Minibinder variants against a MaoC-like domain-containing protein

Target, a MaoC-like domain-containing protein from Gammaproteobacteria (possibly a single domain of it): MMYYEDLELNQSKISEQTHEVTAEEIKEFAGQWDPVPFHLDEDIAKASPMGGLFASSLHTVAIGTRLGHSMINGEIAMLAGLGWDELRFPKPVMVGDVLRCKSEIVDKRVSNSKPDRGIVVTQMTVTNQNEEVVATYKFTNMVFRKPA

Starting minibinder, 71 residues: MSFPEILRRQHAVANQGYPLIAALEAPGDTSEAIRRARELIDEVEARGEDNGVQRIFVEFLKKVIAEAEAR

Predicted complex (target, then binder):
Amino acid sequence: MMYYEDLELNQSKISEQTHEVTAEEIKEFAGQWDPVPFHLDEDIAKASPMGGLFASSLHTVAIGTRLGHSMINGEIAMLAGLGWDELRFPKPVMVGDVLRCKSEIVDKRVSNSKPDRGIVVTQMTVTNQNEEVVATYKFTNMVFRKPA
Amino acid sequence: MSFPEILRRQHAVANQGYPLIAALEAPGDTSEAIRRARELIDEVEARGEDNGVQRIFVEFLKKVIAEAEAR
Repeated sequence: MMYYEDLELNQSKISEQTHEVTAEEIKEFAGQWDPVPFHLDEDIAKASPMGGLFASSLHTVAIGTRLGHSMINGEIAMLAGLGWDELRFPKPVMVGDVLRCKSEIVDKRVSNSKPDRGIVVTQMTVTNQNEEVVATYKFTNMVFRKPA
Repeated sequence: MSFPEILRRQHAVANQGYPLIAALEAPGDTSEAIRRARELIDEVEARGEDNGVQRIFVEFLKKVIAEAEAR
């Protein structure tokens, strides 16, 4: 079990796992969560300035989250996610892209109101097969401190 | 900026951009389409967002404006 004290500021990891994005998953995800034509209709998307079907930004963050779980060696004493901040999507995720994720702890502090836990801010960076950035965001969560 | 606002802005650029592209590519007088497309480009660039979808639409609009002006 990893606690707040075990998470080191500026520690980074890169996922060994990758995720290949398929047309079928893009349409399935968007059909449920972001139903706009350029995520659903390959002909509309291909005729557009985008030149092809591409993933919702929500889908890209979901993939980043899944890859983030693959980087955990052991379990973190995580209480709750508090939010996402500074989201950027510099390049779209196209059909056939192969994604990888990097995480870096960029801030940590003990909770002002609950001294048994701390707040950890992690910078997430999702890249494609050409090492181009498709998403960056900060994830803030609450992590328990070591029991006395 | 929140996730819903990021998506709304991406969708809005596409929804405004598609009719402008069609108008810019149509035969005849494109003066109004050029004016409106430049307004959209200016609005998006002024936001300073690092967003690939918005950037791709803006760059494509610039290309079709240049082609329309060359006619």

The site is built mostly from target loops. Helix 1 of the binder runs from a hydrophobic patch around target L58, W84, L87 and F89, past D34, V36 and F38, to S48 and P49. Binder helix 3 lies against target P49, M50, F54 and P92, and its first turn and the preceding loop meet the target backbone at F89 and P90. All structures and binding changes described here are computational predictions, not experimental observations.

The first variant, F57V, is a far poorer predicted binder than the start. Binder F57, in helix 3, rests against target P49 and M50, and with valine there the binder cannot be placed reliably. Valine is shorter and less suited to a helix, so it probably fails to cover this nonpolar surface.

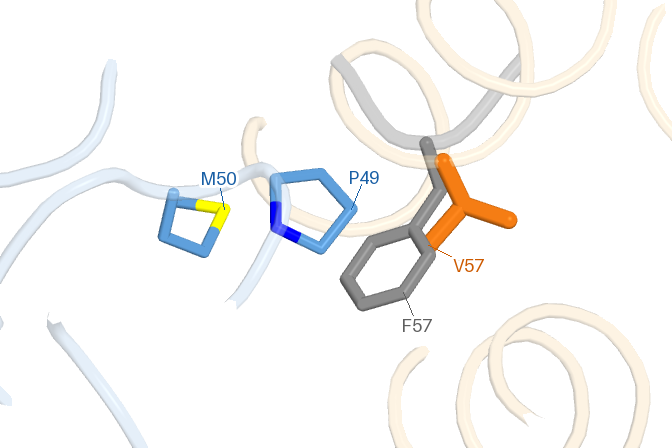
F57V overlaid on the earlier design's pose, with the old side chain gray, the new one orange and target P49 and M50 blue. In every panel, a dashed line is a polar contact in that particular model; some don't hold up in repeat predictions, and the text doesn't count them.

I6L/A14G is predicted to weaken binding sharply. In the starting helix 1, I6 touches target F89 and A14 sits against target F38, whereas the variant has no dependable binding geometry. Glycine removes a methyl group and tends to loosen helices, a plausible cause, though the reshaped side chain at position 6 may also contribute.

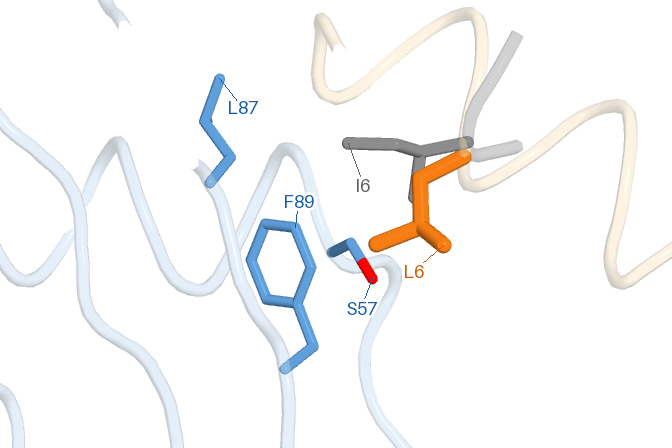
I6L overlaid on the earlier design's pose, near target S57, L87 and F89.

With H11R/Y18N, the modelled interface deteriorates severely. Binder H11 normally hydrogen-bonds to target D34 and leans on V36, while binder Y18 meets target S48. Arginine could in principle pair with aspartate, but no convincing complex emerges. It may be too long, or asparagine too small and polar, and the two effects cannot be separated.

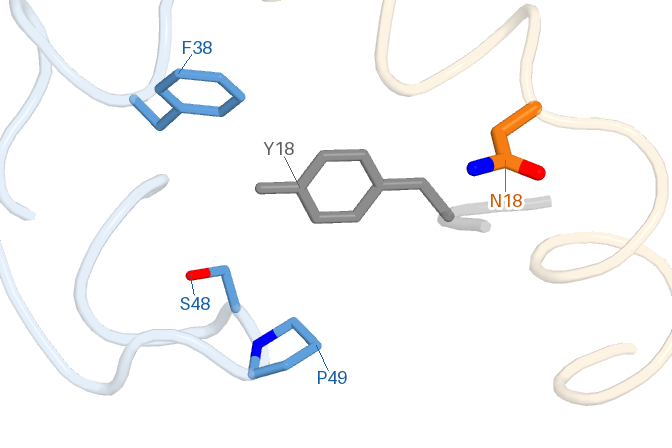
Y18N overlaid on the earlier design's pose, with target F38, S48 and P49.

H11Y/F60I also gives a much poorer predicted binder, whose position on the target is uncertain. The mutations enlarge the ring facing target D34 and replace the helix 3 ring lying on target P49 with a branched aliphatic group. Aromatic rings stack well on proline, so losing one may matter. The starting design remains the best so far.

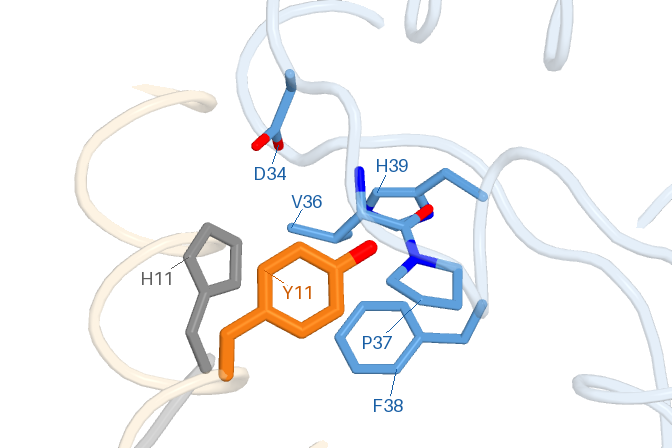
H11Y overlaid on the earlier design's pose, among target D34, V36, P37, F38 and H39.

N51D is predicted to strengthen binding. This binder loop residue only grazes target F89 and P90 as either asparagine or aspartate, so its contacts do not explain the gain. It directly precedes helix 3, where a short, negatively charged side chain might steady the turn that hydrogen-bonds to the target backbone. N51D is carried forward.

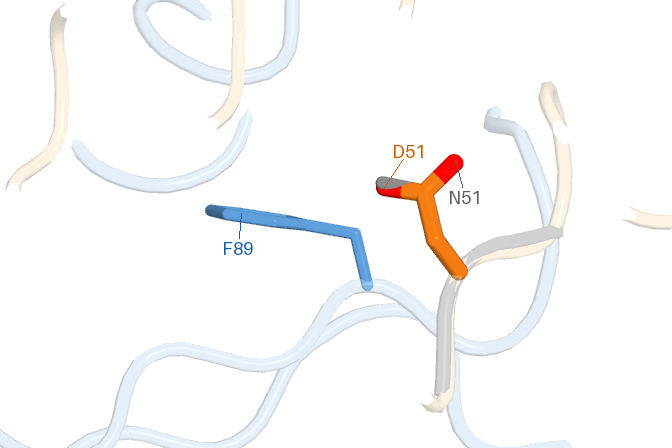
N51D beside target F89.

Adding F3L/H11Y leaves predicted binding about the same. In helix 1, F3 reaches target S57, L58, V61, W84, L87 and F89, of which leucine retains L58 and F89. Binder Y11 preserves the hydrogen bond to target D34 and the contact with V36, but lacks the one histidine makes with F38 in the N51D design. Binder L7 shifts from target L58 to S57, and binder D50 loses its backbone hydrogen bond to target F89. The sparser interface seems tolerated, but the pair is not kept.

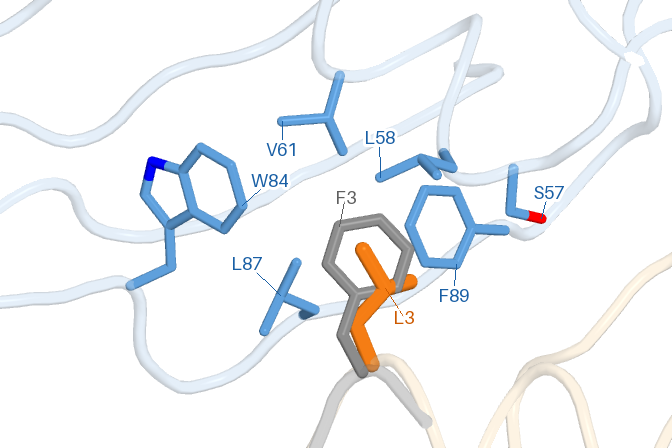
F3L amid target S57, L58, V61, W84, L87 and F89.

D51S makes a far poorer predicted binder than the best design so far. Although the aspartate hardly contacts target F89 and P90, replacing it leaves no reliable docking arrangement. Serine can also cap a helix, so capping alone is an unlikely explanation, and aspartate's shape and charge may both count.

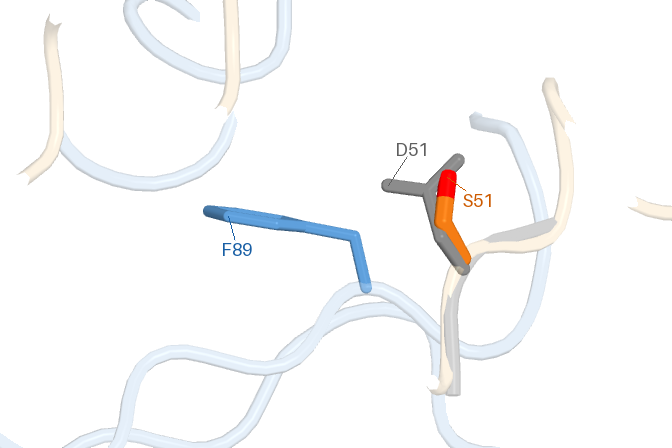
D51S next to target F89.

With Y18M, the modelled interface improves greatly. Tyrosine at this helix 1 position packs against target S48, and methionine keeps that contact while also reaching target F38, which binder H11 gives up. A flexible, nonpolar chain probably fits beside the phenylalanine better than a rigid phenol ring does. The best design so far now carries Y18M/N51D.

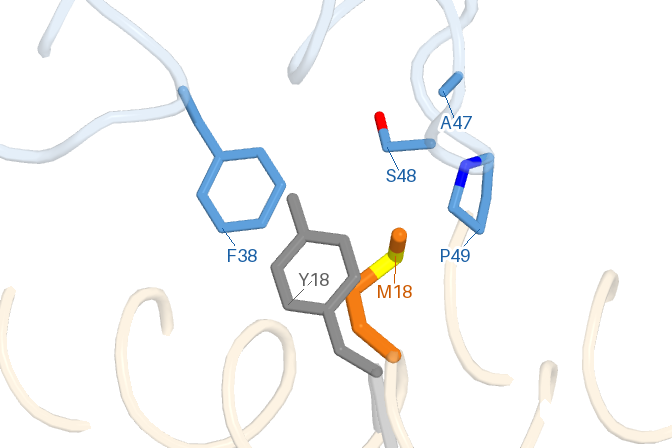
Y18M with target F38, A47, S48 and P49.

A14S/D51E is predicted to weaken binding substantially. Binder S14 still touches target F38. Binder E51 newly packs against target R88, F89 and P90, forming a salt bridge with R88 and a hydrogen bond to the F89 backbone. However, binder D50 loses its contact with target P90, and binder R55 its hydrogen bond to that residue's backbone. The longer glutamate may displace its neighbours, or serine may be too polar beside the aromatic ring. Even with a new salt bridge, the pair is dropped.

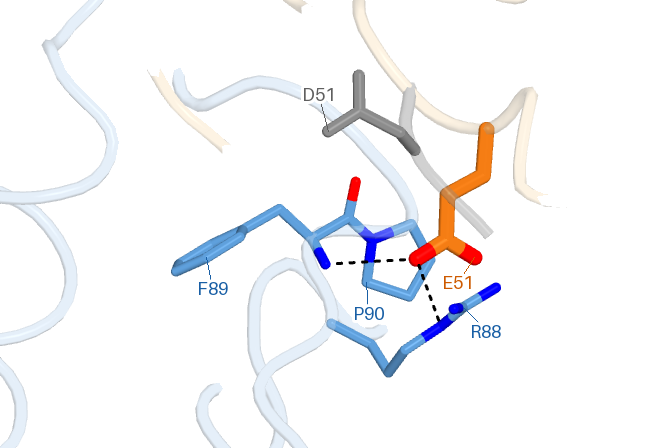
D51E with target R88, F89 and P90.

The modelled interface deteriorates badly with D51V/F60I, and no trustworthy complex remains to inspect. Valine removes the charge just ahead of binder helix 3, and isoleucine removes the ring on target P49. Both variants containing F60I have fared very poorly, but position 51 is sensitive by itself, so neither mutation can take sole blame.

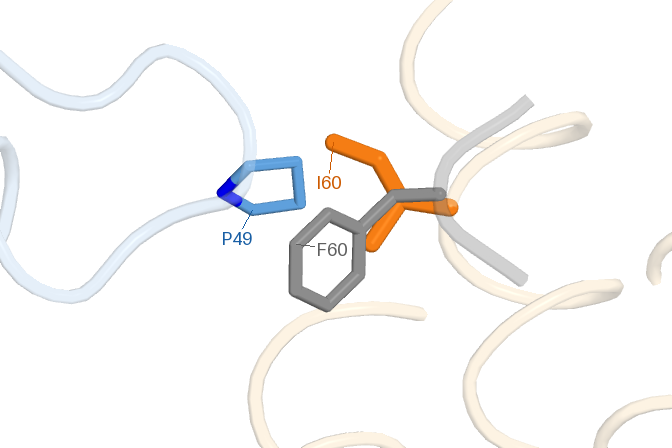
F60I beside target P49.

F60H alone makes no appreciable difference to predicted binding. Histidine lies on target P49 as phenylalanine does, suggesting that a flat ring suffices here even when it is more polar. The best design so far stays at Y18M/N51D.

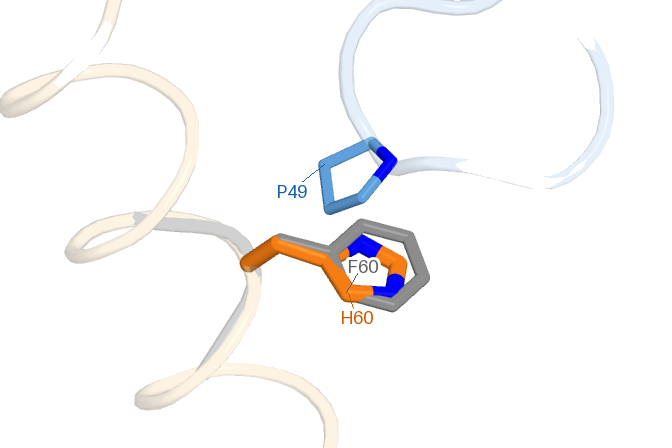
F60H next to target P49.

F3L/F60H is a better predicted binder. Binder L3 contacts target L58, W84, L87 and F89, giving up S57 and V61, while binder L7 moves from target L58 to S57. Binder H60 stays on target P49. Since F60H alone is neutral on the same design, the gain seems to come from leucine or from the combination. Leucine may settle more comfortably into the patch, and here it reaches target W84, as it does not alongside H11Y. Both mutations are carried forward.

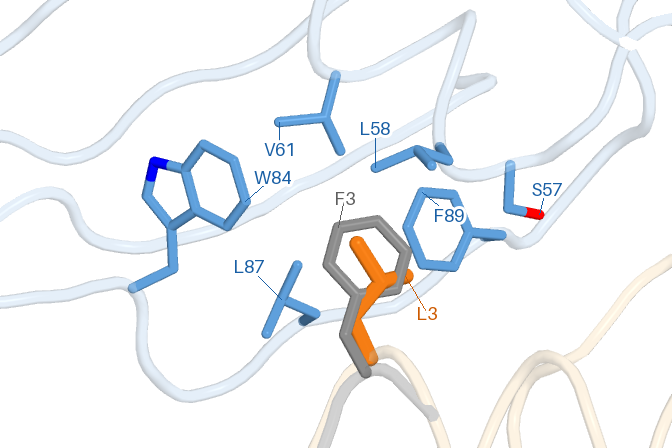
F3L shown with target S57, L58, V61, W84, L87 and F89.

L3I/F57D is predicted to weaken binding drastically, with no well-defined placement of the binder. Isoleucine changes the branching of the side chain facing target L58, W84, L87 and F89, and aspartate puts a charge where a ring covered target P49 and M50. The second change looks chemically costly and fits the F57V result, but it is not isolated here.

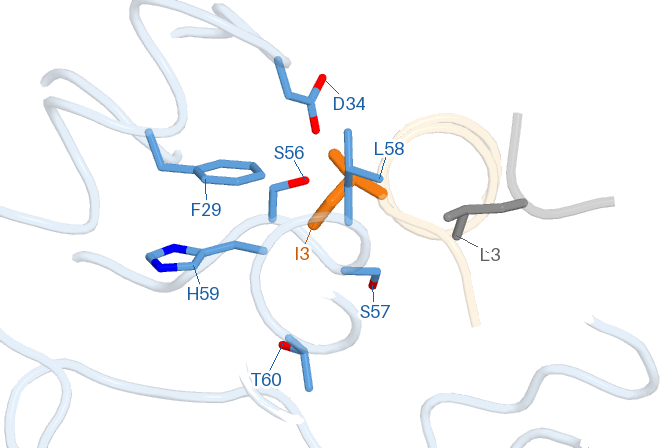
L3I overlaid on the earlier design's pose, with target residues including F29, D34, S57 and L58.

L3A is a poorer predicted binder than the best design so far. Alanine only brushes target L58 and L87 and no longer reaches W84 or F89, while binder L7 slips back from target S57 to L58. A methyl group probably leaves the hydrophobic patch underfilled, so leucine stays.

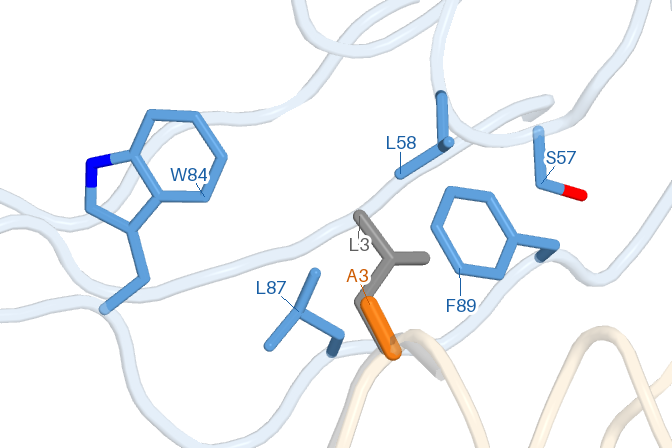
L3A facing target S57, L58, W84, L87 and F89.

With D50N, the modelled interface deteriorates. The aspartate in the binder loop rests on target P90, whereas asparagine holds no consistent contact, and binder L3 also loses target W84. The two side chains are nearly the same size, which suggests that charge or hydrogen-bonding pattern helps position this loop. Aspartate is retained.

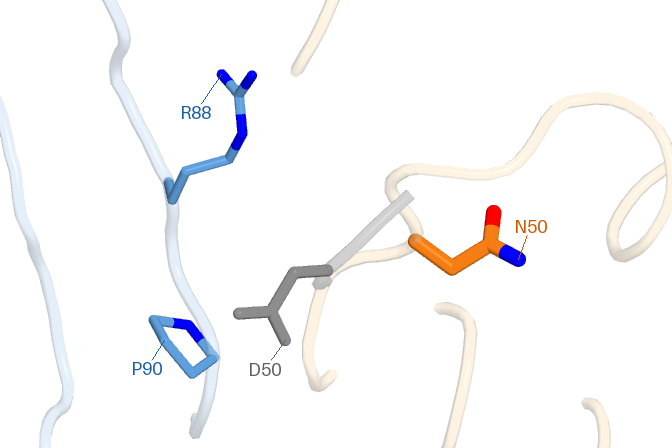
D50N near target R88 and P90.

N15L/F57Q is predicted to weaken binding. In helix 1, L15 turns a glancing approach to target F38 into proper packing, and binder H11 also gains that ring, but binder M18 loses it. In helix 3, Q57 keeps target P49, yet both it and binder V53 lose target M50. The cost may lie in uncovering that methionine, in rearranging the packing around target F38, or in both. Neither mutation is kept.

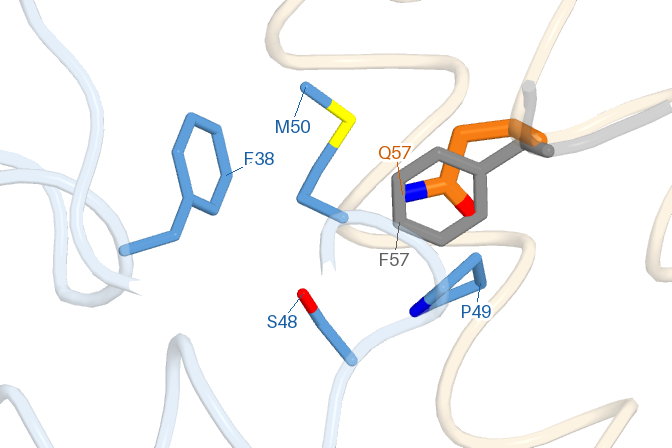
F57Q with target F38, S48, P49 and M50.

H11Y/A14Y leaves the modelled interface about as good as before. Binder Y11 touches target V36 and P37 without histidine's hydrogen bond to D34. Binder Y14 contacts target F38 as alanine does, while binder M18 loses that contact. The larger rings appear to exchange one set of interactions for another, and the pair is not adopted.

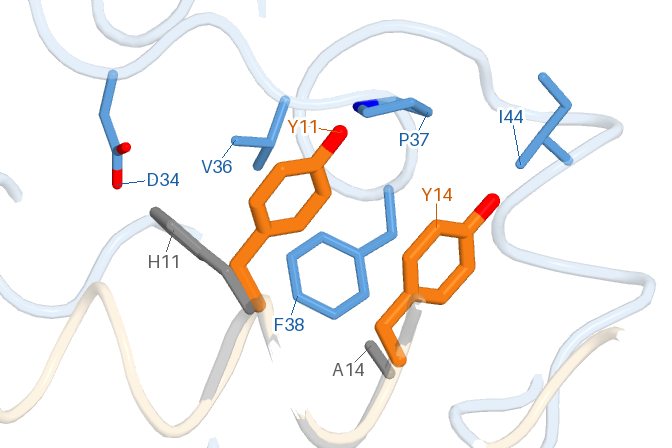
H11Y/A14Y with target D34, V36, P37, F38 and I44.

The best design overall carries F3L/Y18M/N51D/F60H and is a far better predicted binder than the start, with a confidently modelled interface.

Final sequence: MSLPEILRRQHAVANQGMPLIAALEAPGDTSEAIRRARELIDEVEARGEDDGVQRIFVEHLKKVIAEAEAR

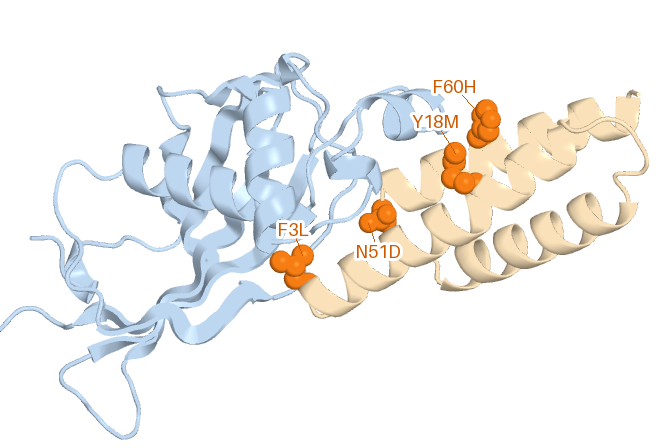
The whole final complex, with the target pale blue, the binder pale orange and side chains that differ from the start as orange spheres.

Along binder helix 1, the predictions favor a substantial hydrophobic side chain at position 3, leucine in the best design, against target L58, W84, L87 and F89. Methionine at 18, against target F38 and S48, gives the largest predicted gain. Between them, binder Q10 and H11 hydrogen-bond to target S57 and D34, respectively, and binder A14 meets target F38, although tyrosines at 11 and 14 are tolerated together.

In the binder loop and helix 3, they favor aspartates at 50 and 51, close to where G52 and R55 hydrogen-bond to the target backbone. They also favor phenylalanine at 57 over target P49 and M50, and a flat ring, histidine or phenylalanine, at 60.

The predictions argue against alanine at binder position 3, asparagine at 50, serine at 51 and valine at 57. With less certainty, because the mutations come in pairs, they also disfavor polar residues at 57, glycine or serine at 14, glutamate or valine at 51, and isoleucine at 60.